# Tuning a minibinder against a PadR-family regulator

The starting design is an 86-residue minibinder that rests helices 1 and 4 against a bacterial DNA-binding transcriptional regulator of the PadR family.

Target: MAREQLKTLTEPMYYILLTLTDPQHGYGIMQEVDRRTEGRVKIGAGTLYNLLSRFEEENIIVQMAEENRRKIYTITDKGLDILKDEYQRLKQLVSDGRDILEGRRWPNEK

Starting design: DSEEFLERIKRVARRMARRKLRSVRREARRLGISDEELERLVEENGVEEYVEQVRKAKNVREVGEAAQAVFRGFKRTLRQIAERAQ

The two are predicted to dock like this:
Amino acid sequence: MAREQLKTLTEPMYYILLTLTDPQHGYGIMQEVDRRTEGRVKIGAGTLYNLLSRFEEENIIVQMAEENRRKIYTITDKGLDILKDEYQRLKQLVSDGRDILEGRRWPNEK
Amino acid sequence: DSEEFLERIKRVARRMARRKLRSVRREARRLGISDEELERLVEENGVEEYVEQVRKAKNVREVGEAAQAVFRGFKRTLRQIAERAQ
């Protein structure tokens, strides 16, 4: 029986995969997510390594090397497809709400 | 695109391998192993064949597998250098 593919990403998952479009080790992922989101998203080490383990098991990322006892990961083609699909989903959500949220006047907008 | 992405990952893999080779050469020289002997050990451990597999890889998963093999080859080489220096 075919396993259902991961369809949506949590916010940490999204930023981890964005970061891994360039090969990187775990600490570097946390730094880049913090930098990219200007501190809005902080990923704890425990959460990070649990997600990396899951992504590796599901072939969403692959270990590329181990340098100085640090594992270097990169996103796979499968992972990139998942990331791109999530990006498109998010764009569609924004588009679907635009006429309501940007196209109407709300009580506190004067 | 996916073709540009794959080639970028291959470039990173090759850069990492070159950096590791420089590190291995420094260690060999520190331990008195000639450049010629080091080159033979690197060859015997299949490093050049694995680097070629990086070049030929058709997707990122294959790059990852080949890159890991390169590093395992260097790891074996380092072990042998240390044994010869004893």

Binder I9, V12, M16 and A67 gather around M64 on a target strand, while binder Q68 hydrogen-bonds to that strand's backbone. On either side, binder R8 and R19 form salt bridges with target D22 and E67, respectively.

All structures and shifts in binding here are computed, and none has been checked by measurement. Each trial modifies the current lead, and its changes are dropped unless they improve on it.

## 1. I9->V and V60->T

Binder I9 packs against target P23 and M64, and binder V60 against target T76. The predicted direction of binding is downward. No reliable pose emerges, but a shorter residue at 9 and a more polar one at 60 may weaken hydrophobic packing.

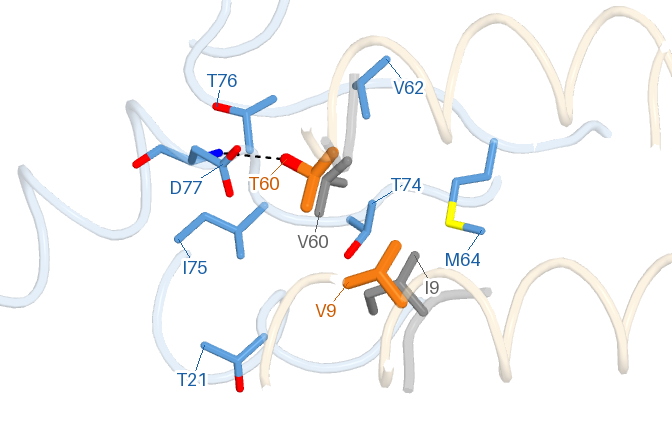
I9->V and V60->T near target M64 and T76, with old side chains gray, new ones orange and target residues blue. Here and below, any dashes link polar atoms that lie close in one sampled model; only those that persist from model to model count as bonds in the text.

## 2. A13->F and V60->Q

Binder A13 grazes target M64, while binder V60 rests on target T76. This variant is predicted to be a much weaker binder than the current lead. Its placement is uncertain; the ring may crowd target M64, or glutamine may replace valine's compact contact poorly.

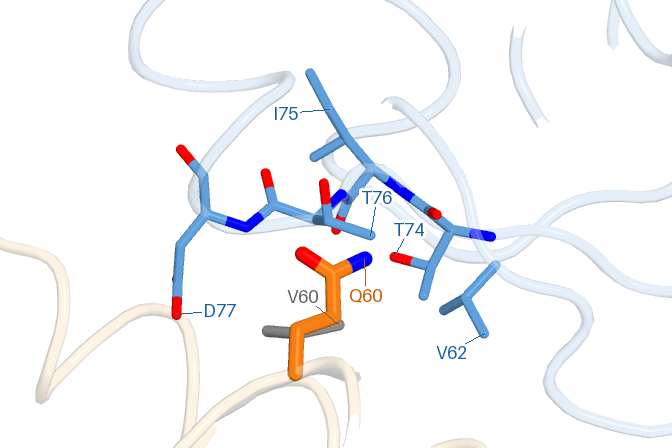
V60->Q, overlaid on the earlier design's pose, near target V62, T76 and D77.

## 3. A67->K and Q68->L

Binder A67 touches target M64, and binder Q68 hydrogen-bonds to the backbone of target Q63 and M64. With these changes, binding is expected to drop sharply. The complex cannot be modelled with confidence. Burying a charge or losing a polar side chain beside the strand could be responsible.

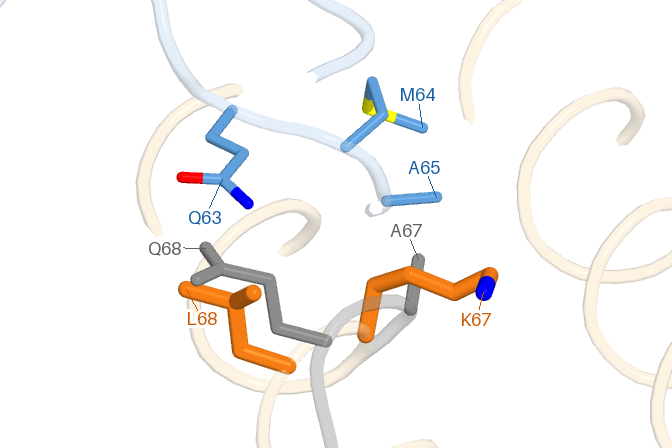
A67->K and Q68->L beside target Q63, M64 and A65.

## 4. E27->K and Q68->N

Binder E27 has no lasting target contact, whereas binder Q68 lies against target Q63. On evaluation, this design is predicted to bind far more strongly, and it becomes the current lead.

Binder N68 hydrogen-bonds to target Q63, keeps the backbone bond to target M64 and packs against both. The shorter amide probably fits the strand better. Binder K27 makes no steady contact, though its charge could help near an acidic target surface.

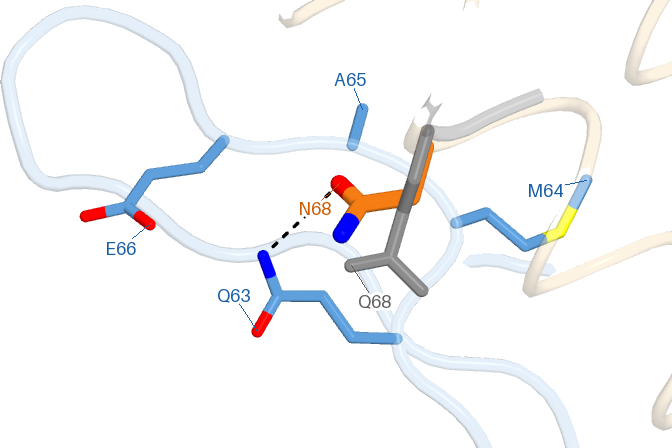
Q68->N beside target Q63, M64, A65 and E66.

## 5. F5->L and R8->L

Binder F5 covers target I75 and L80; binder R8 bonds to target D22 and the backbone of target T21. The computed effect is strongly unfavorable for binding. There is no dependable pose, but leucine plausibly replaces neither the broad ring nor the charged hydrogen-bond donor.

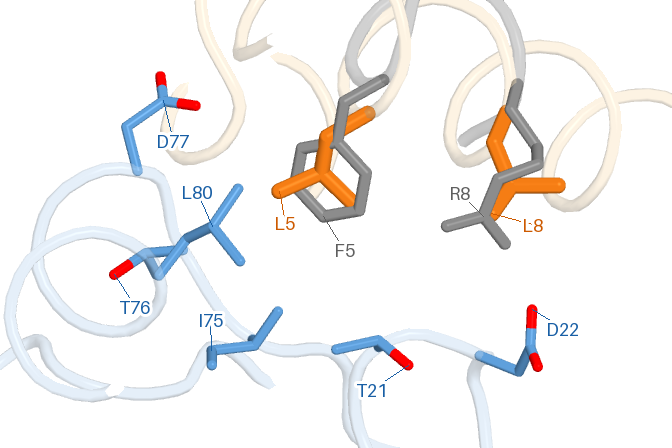
F5->L and R8->L, overlaid on the earlier design's pose, near target T21, D22, I75 and L80.

## 6. K20->R and G64->V

Binder K20 forms a salt bridge with target E67, and binder G64 skims target V62, Q63 and M64. In the prediction, this mutant looks like a large step backward. Its pose is unresolved. Valine may not fit where glycine lets the helix approach the strand.

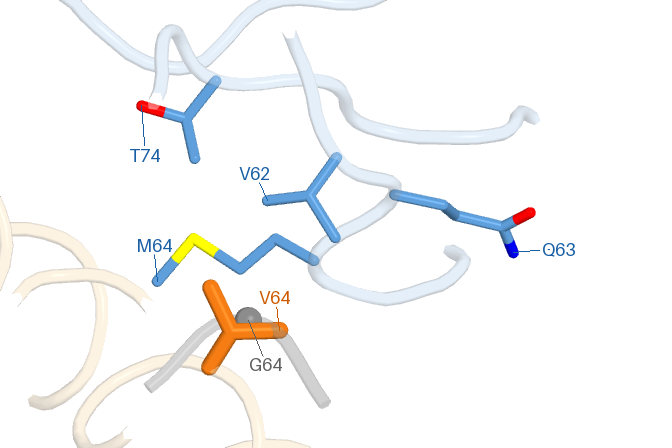
Binder G64->V facing target V62, Q63 and M64.

## 7. S2->K and A67->S

Binder S2 makes no steady contact, and binder A67 leans on target M64. Predicted binding moves upward, so both changes enter the current lead.

Binder K2 packs against target D77 and forms a salt bridge with target D81. Binder S67 keeps the packing on target M64 and adds a hydrogen bond to its backbone. Either charge pairing or a small donor beside the strand could explain the gain.

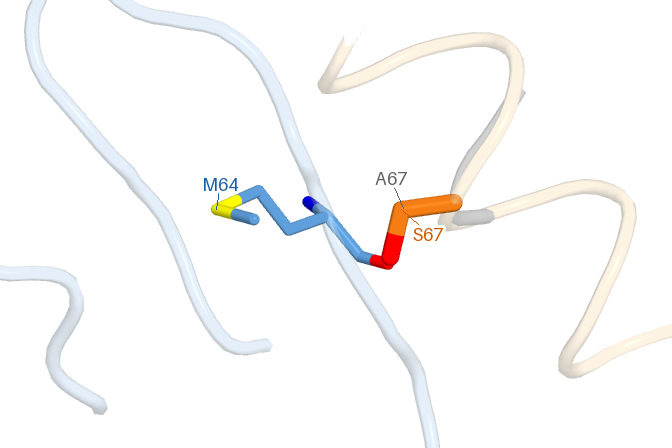
Binder A67->S beside target M64.

## 8. F5->L and R8->S

Binder F5 contacts target T21, I75 and L80, while binder R8 engages target T21 and D22. The variant is modelled as a weaker binder than the current lead. Binder L5 no longer reaches target T21, and binder S8 holds no steady contact, suggesting that the grip on this loop region matters.

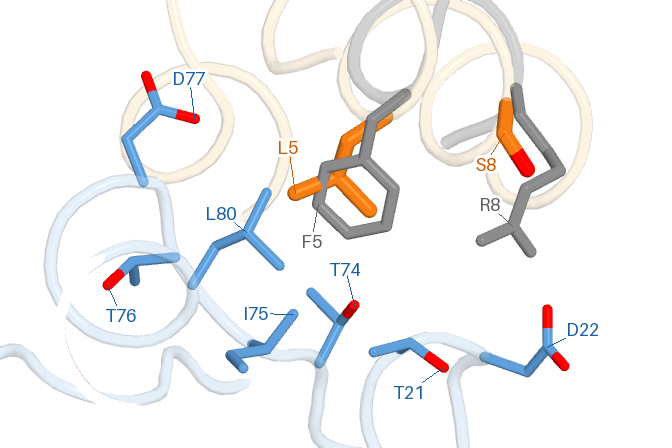
F5->L and R8->S near target T21, D22, I75 and L80.

## 9. R8->T and G64->W

Binder R8 pairs with target D22, and binder G64 sits lightly against the target strand. If both changes are applied, predicted binding falls steeply. No trustworthy pose results. Threonine cannot form the salt bridge, and tryptophan probably needs more room than the strand leaves.

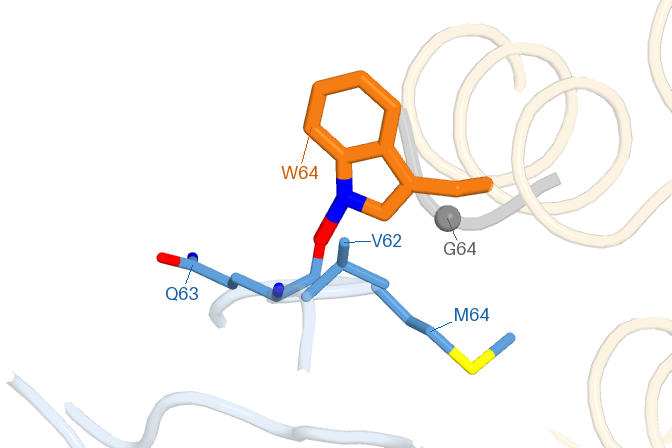
Binder G64->W facing target V62, Q63 and M64.

## 10. K2->R and M16->V

Binder K2 meets target D77 and D81; binder M16 lies against target M64. This design is computed to bind far more weakly than the current lead.

Binder R2 pairs with both aspartates but approaches the positive target K84. Binder V16 touches target E67 instead of M64, and binder K20 loses its salt bridge. Repulsion and lost central packing may both contribute.

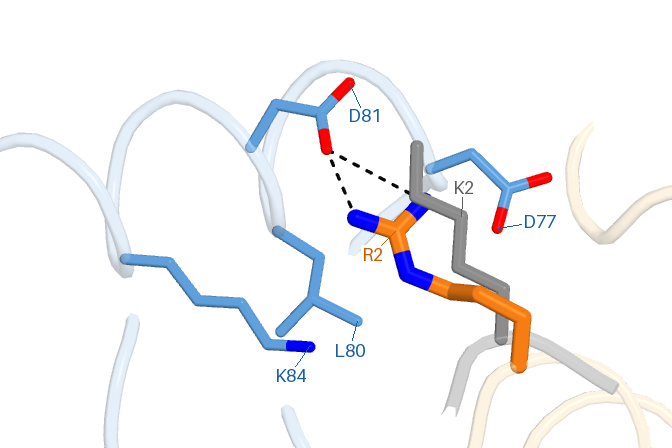
K2->R near target D77, L80, D81 and K84.

## 11. M16->Y and S67->M

Binder M16 and S67 both touch target M64, the serine also bonding to its backbone. The predicted effect is roughly neutral for binding, so the current lead stays.

Binder Y16 spreads across target M64, A65, E67 and I72, while binder M67 keeps the packing without the hydrogen bond. Gains and losses may cancel.

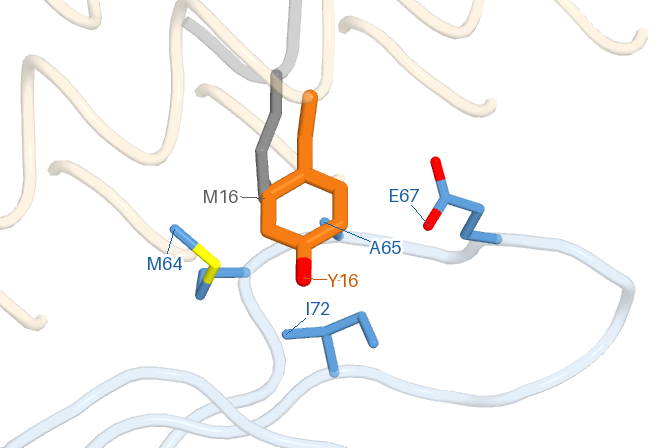
M16->Y near target M64, A65, E67 and I72.

## 12. K2->R and F5->I

Binder K2 pairs with target D81, and binder F5 spans target T21, I75 and L80. As modelled, this mutant looks like a step backward. Binder R2 keeps the salt bridge but again nears target K84, and binder I5 reaches only target L80. Reduced packing, possibly with repulsion, is the likely cost.

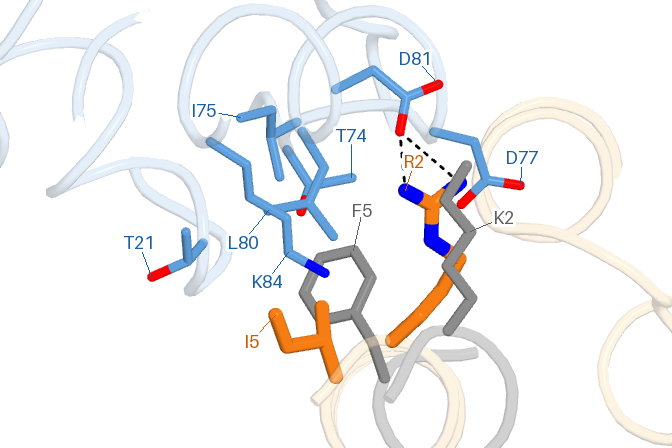
K2->R and F5->I near target I75, L80, D81 and K84.

## 13. K2->E and F5->Y

Binder K2 contacts target D77 and D81, next to binder F5 on target T21, I75 and L80. Predicted binding shows no clear direction, and neither change is kept.

Binder E2 faces the like charge of target D81. Binder Y5 preserves the ring's packing and hydrogen-bonds to target T74 and the backbone of target I75, perhaps offsetting the lost salt bridge.

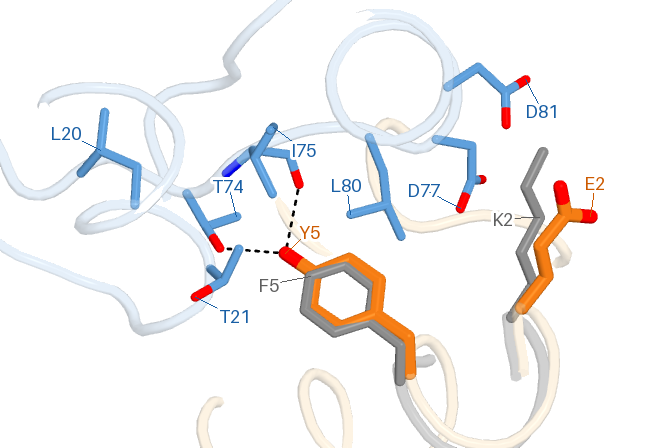
K2->E and F5->Y near target T74, I75, L80 and D81.

## 14. S67->T and N68->R

Binder S67 and N68 both hydrogen-bond to the backbone of target M64. This variant is expected to be a far weaker binder than the current lead. Both replacements still touch that methionine but lose those bonds, although binder R68 bonds to the backbone of target Q63. The added bulk may disturb alignment with the strand.

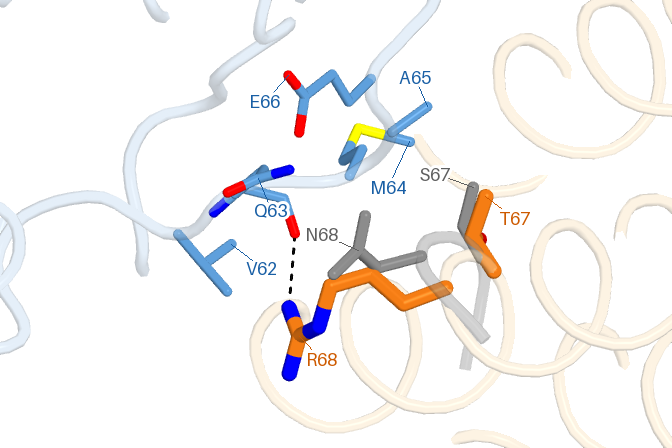
Binder S67->T and N68->R along target Q63, M64 and A65.

## 15. K2->M and K20->R

Binder K2 and K20 form salt bridges with target D81 and E67, respectively. With these changes, computed binding stays about flat, leaving the current lead in place. Binder M2 packs against target D77 and L80, which may compensate for its missing charge, and binder R20 preserves the bridge to target E67.

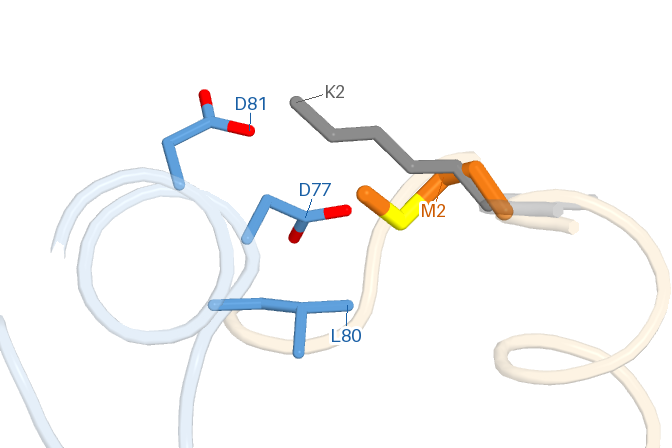
K2->M near target D77, L80 and D81.

## 16. R61->S and F71->N

Binder R61 hydrogen-bonds to target N59, and binder F71 covers target A65 and E67. Evaluation predicts much weaker binding than for the current lead.

Binder S61 only brushes the target. Binder N71 touches target A65 and bonds to the backbone of target E66, but both it and binder K20 lose target E67. The new bond apparently cannot repay these losses.

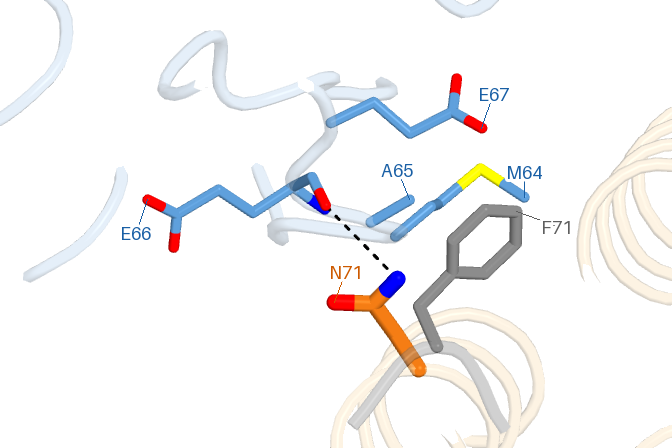
F71->N near target A65, E66 and E67.

## 17. I9->Y and K20->R

Binder I9 nestles against target P23 and M64, while binder K20 pairs with target E67. The modelled effect is highly unfavorable for binding.

Binder Y9 trades its hydrophobic partners for hydrogen bonds to target T74 and the backbone of target T21. Binder R20 keeps its salt bridge and appeared tolerated in trial 15, making tyrosine the likelier cause.

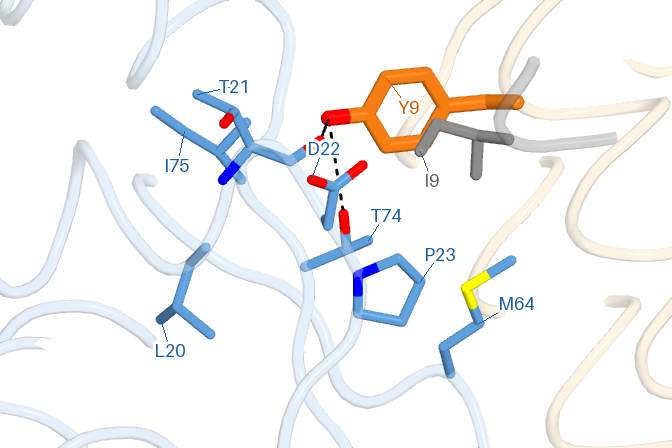
I9->Y near target T21, P23, M64 and T74.

## 18. S67->P and N68->Q

Binder S67 and N68 hold the backbone of target M64, and the asparagine also bonds to target Q63. Frankly, the prediction looks like a major step backward. Binder P67 has no stable contact, and binder Q68 only grazes target M64 and A65. Proline probably distorts helix 4, which would also explain why binder F71 loses its packing.

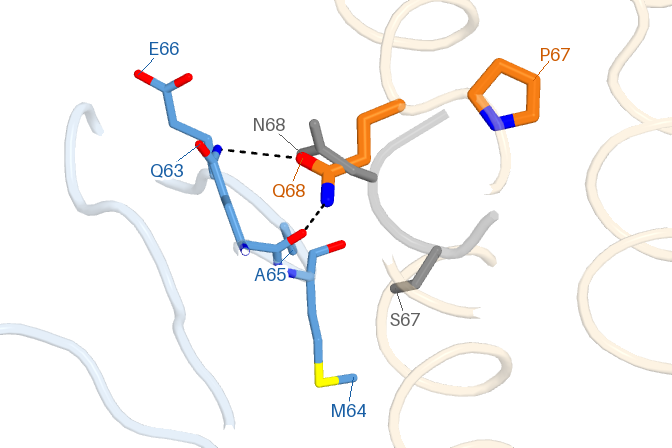
Binder S67->P and N68->Q along target Q63, M64 and A65.

## The final design and what this target wants

The best design comes from trial 7 and carries S2->K, E27->K, A67->S and Q68->N. It has a confidently modelled interface and is predicted to bind far better than the start.

Final design: DKEEFLERIKRVARRMARRKLRSVRRKARRLGISDEELERLVEENGVEEYVEQVRKAKNVREVGEASNAVFRGFKRTLRQIAERAQ

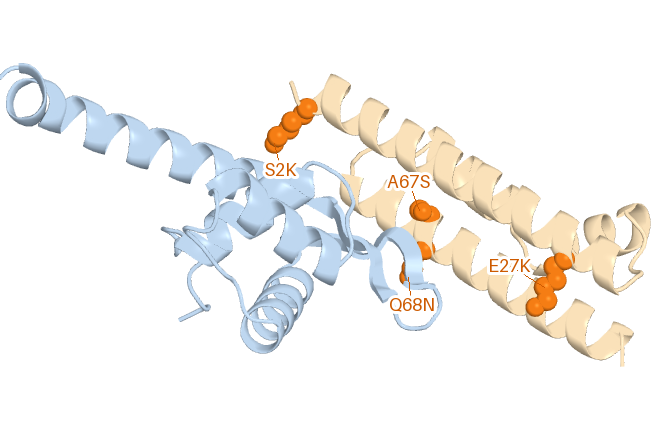
The final complex, with the target pale blue, the binder pale orange and side chains that differ from the start as orange spheres.

Because the changes come in pairs, preferences at single positions remain inferences. The predictions favor hydrophobic packing around target M64, with isoleucine at binder position 9 and a long or aromatic side chain at 16. They also favor short polar residues, binder S67 and N68, hydrogen-bonded to the target strand.

Around that center, they favor aromatic rings at binder positions 5 and 71, valine at 60, arginine at 8 and 61, and a positive charge at 20. Lysine suits binder position 2, though other residues appear tolerated there when paired with a second change.

The predictions argue against bulk at binder positions 13 and 64, tyrosine at 9, proline at 67, arginine at 2, longer side chains at 68 and smaller ones at 5, 8, 9, 16 or 71.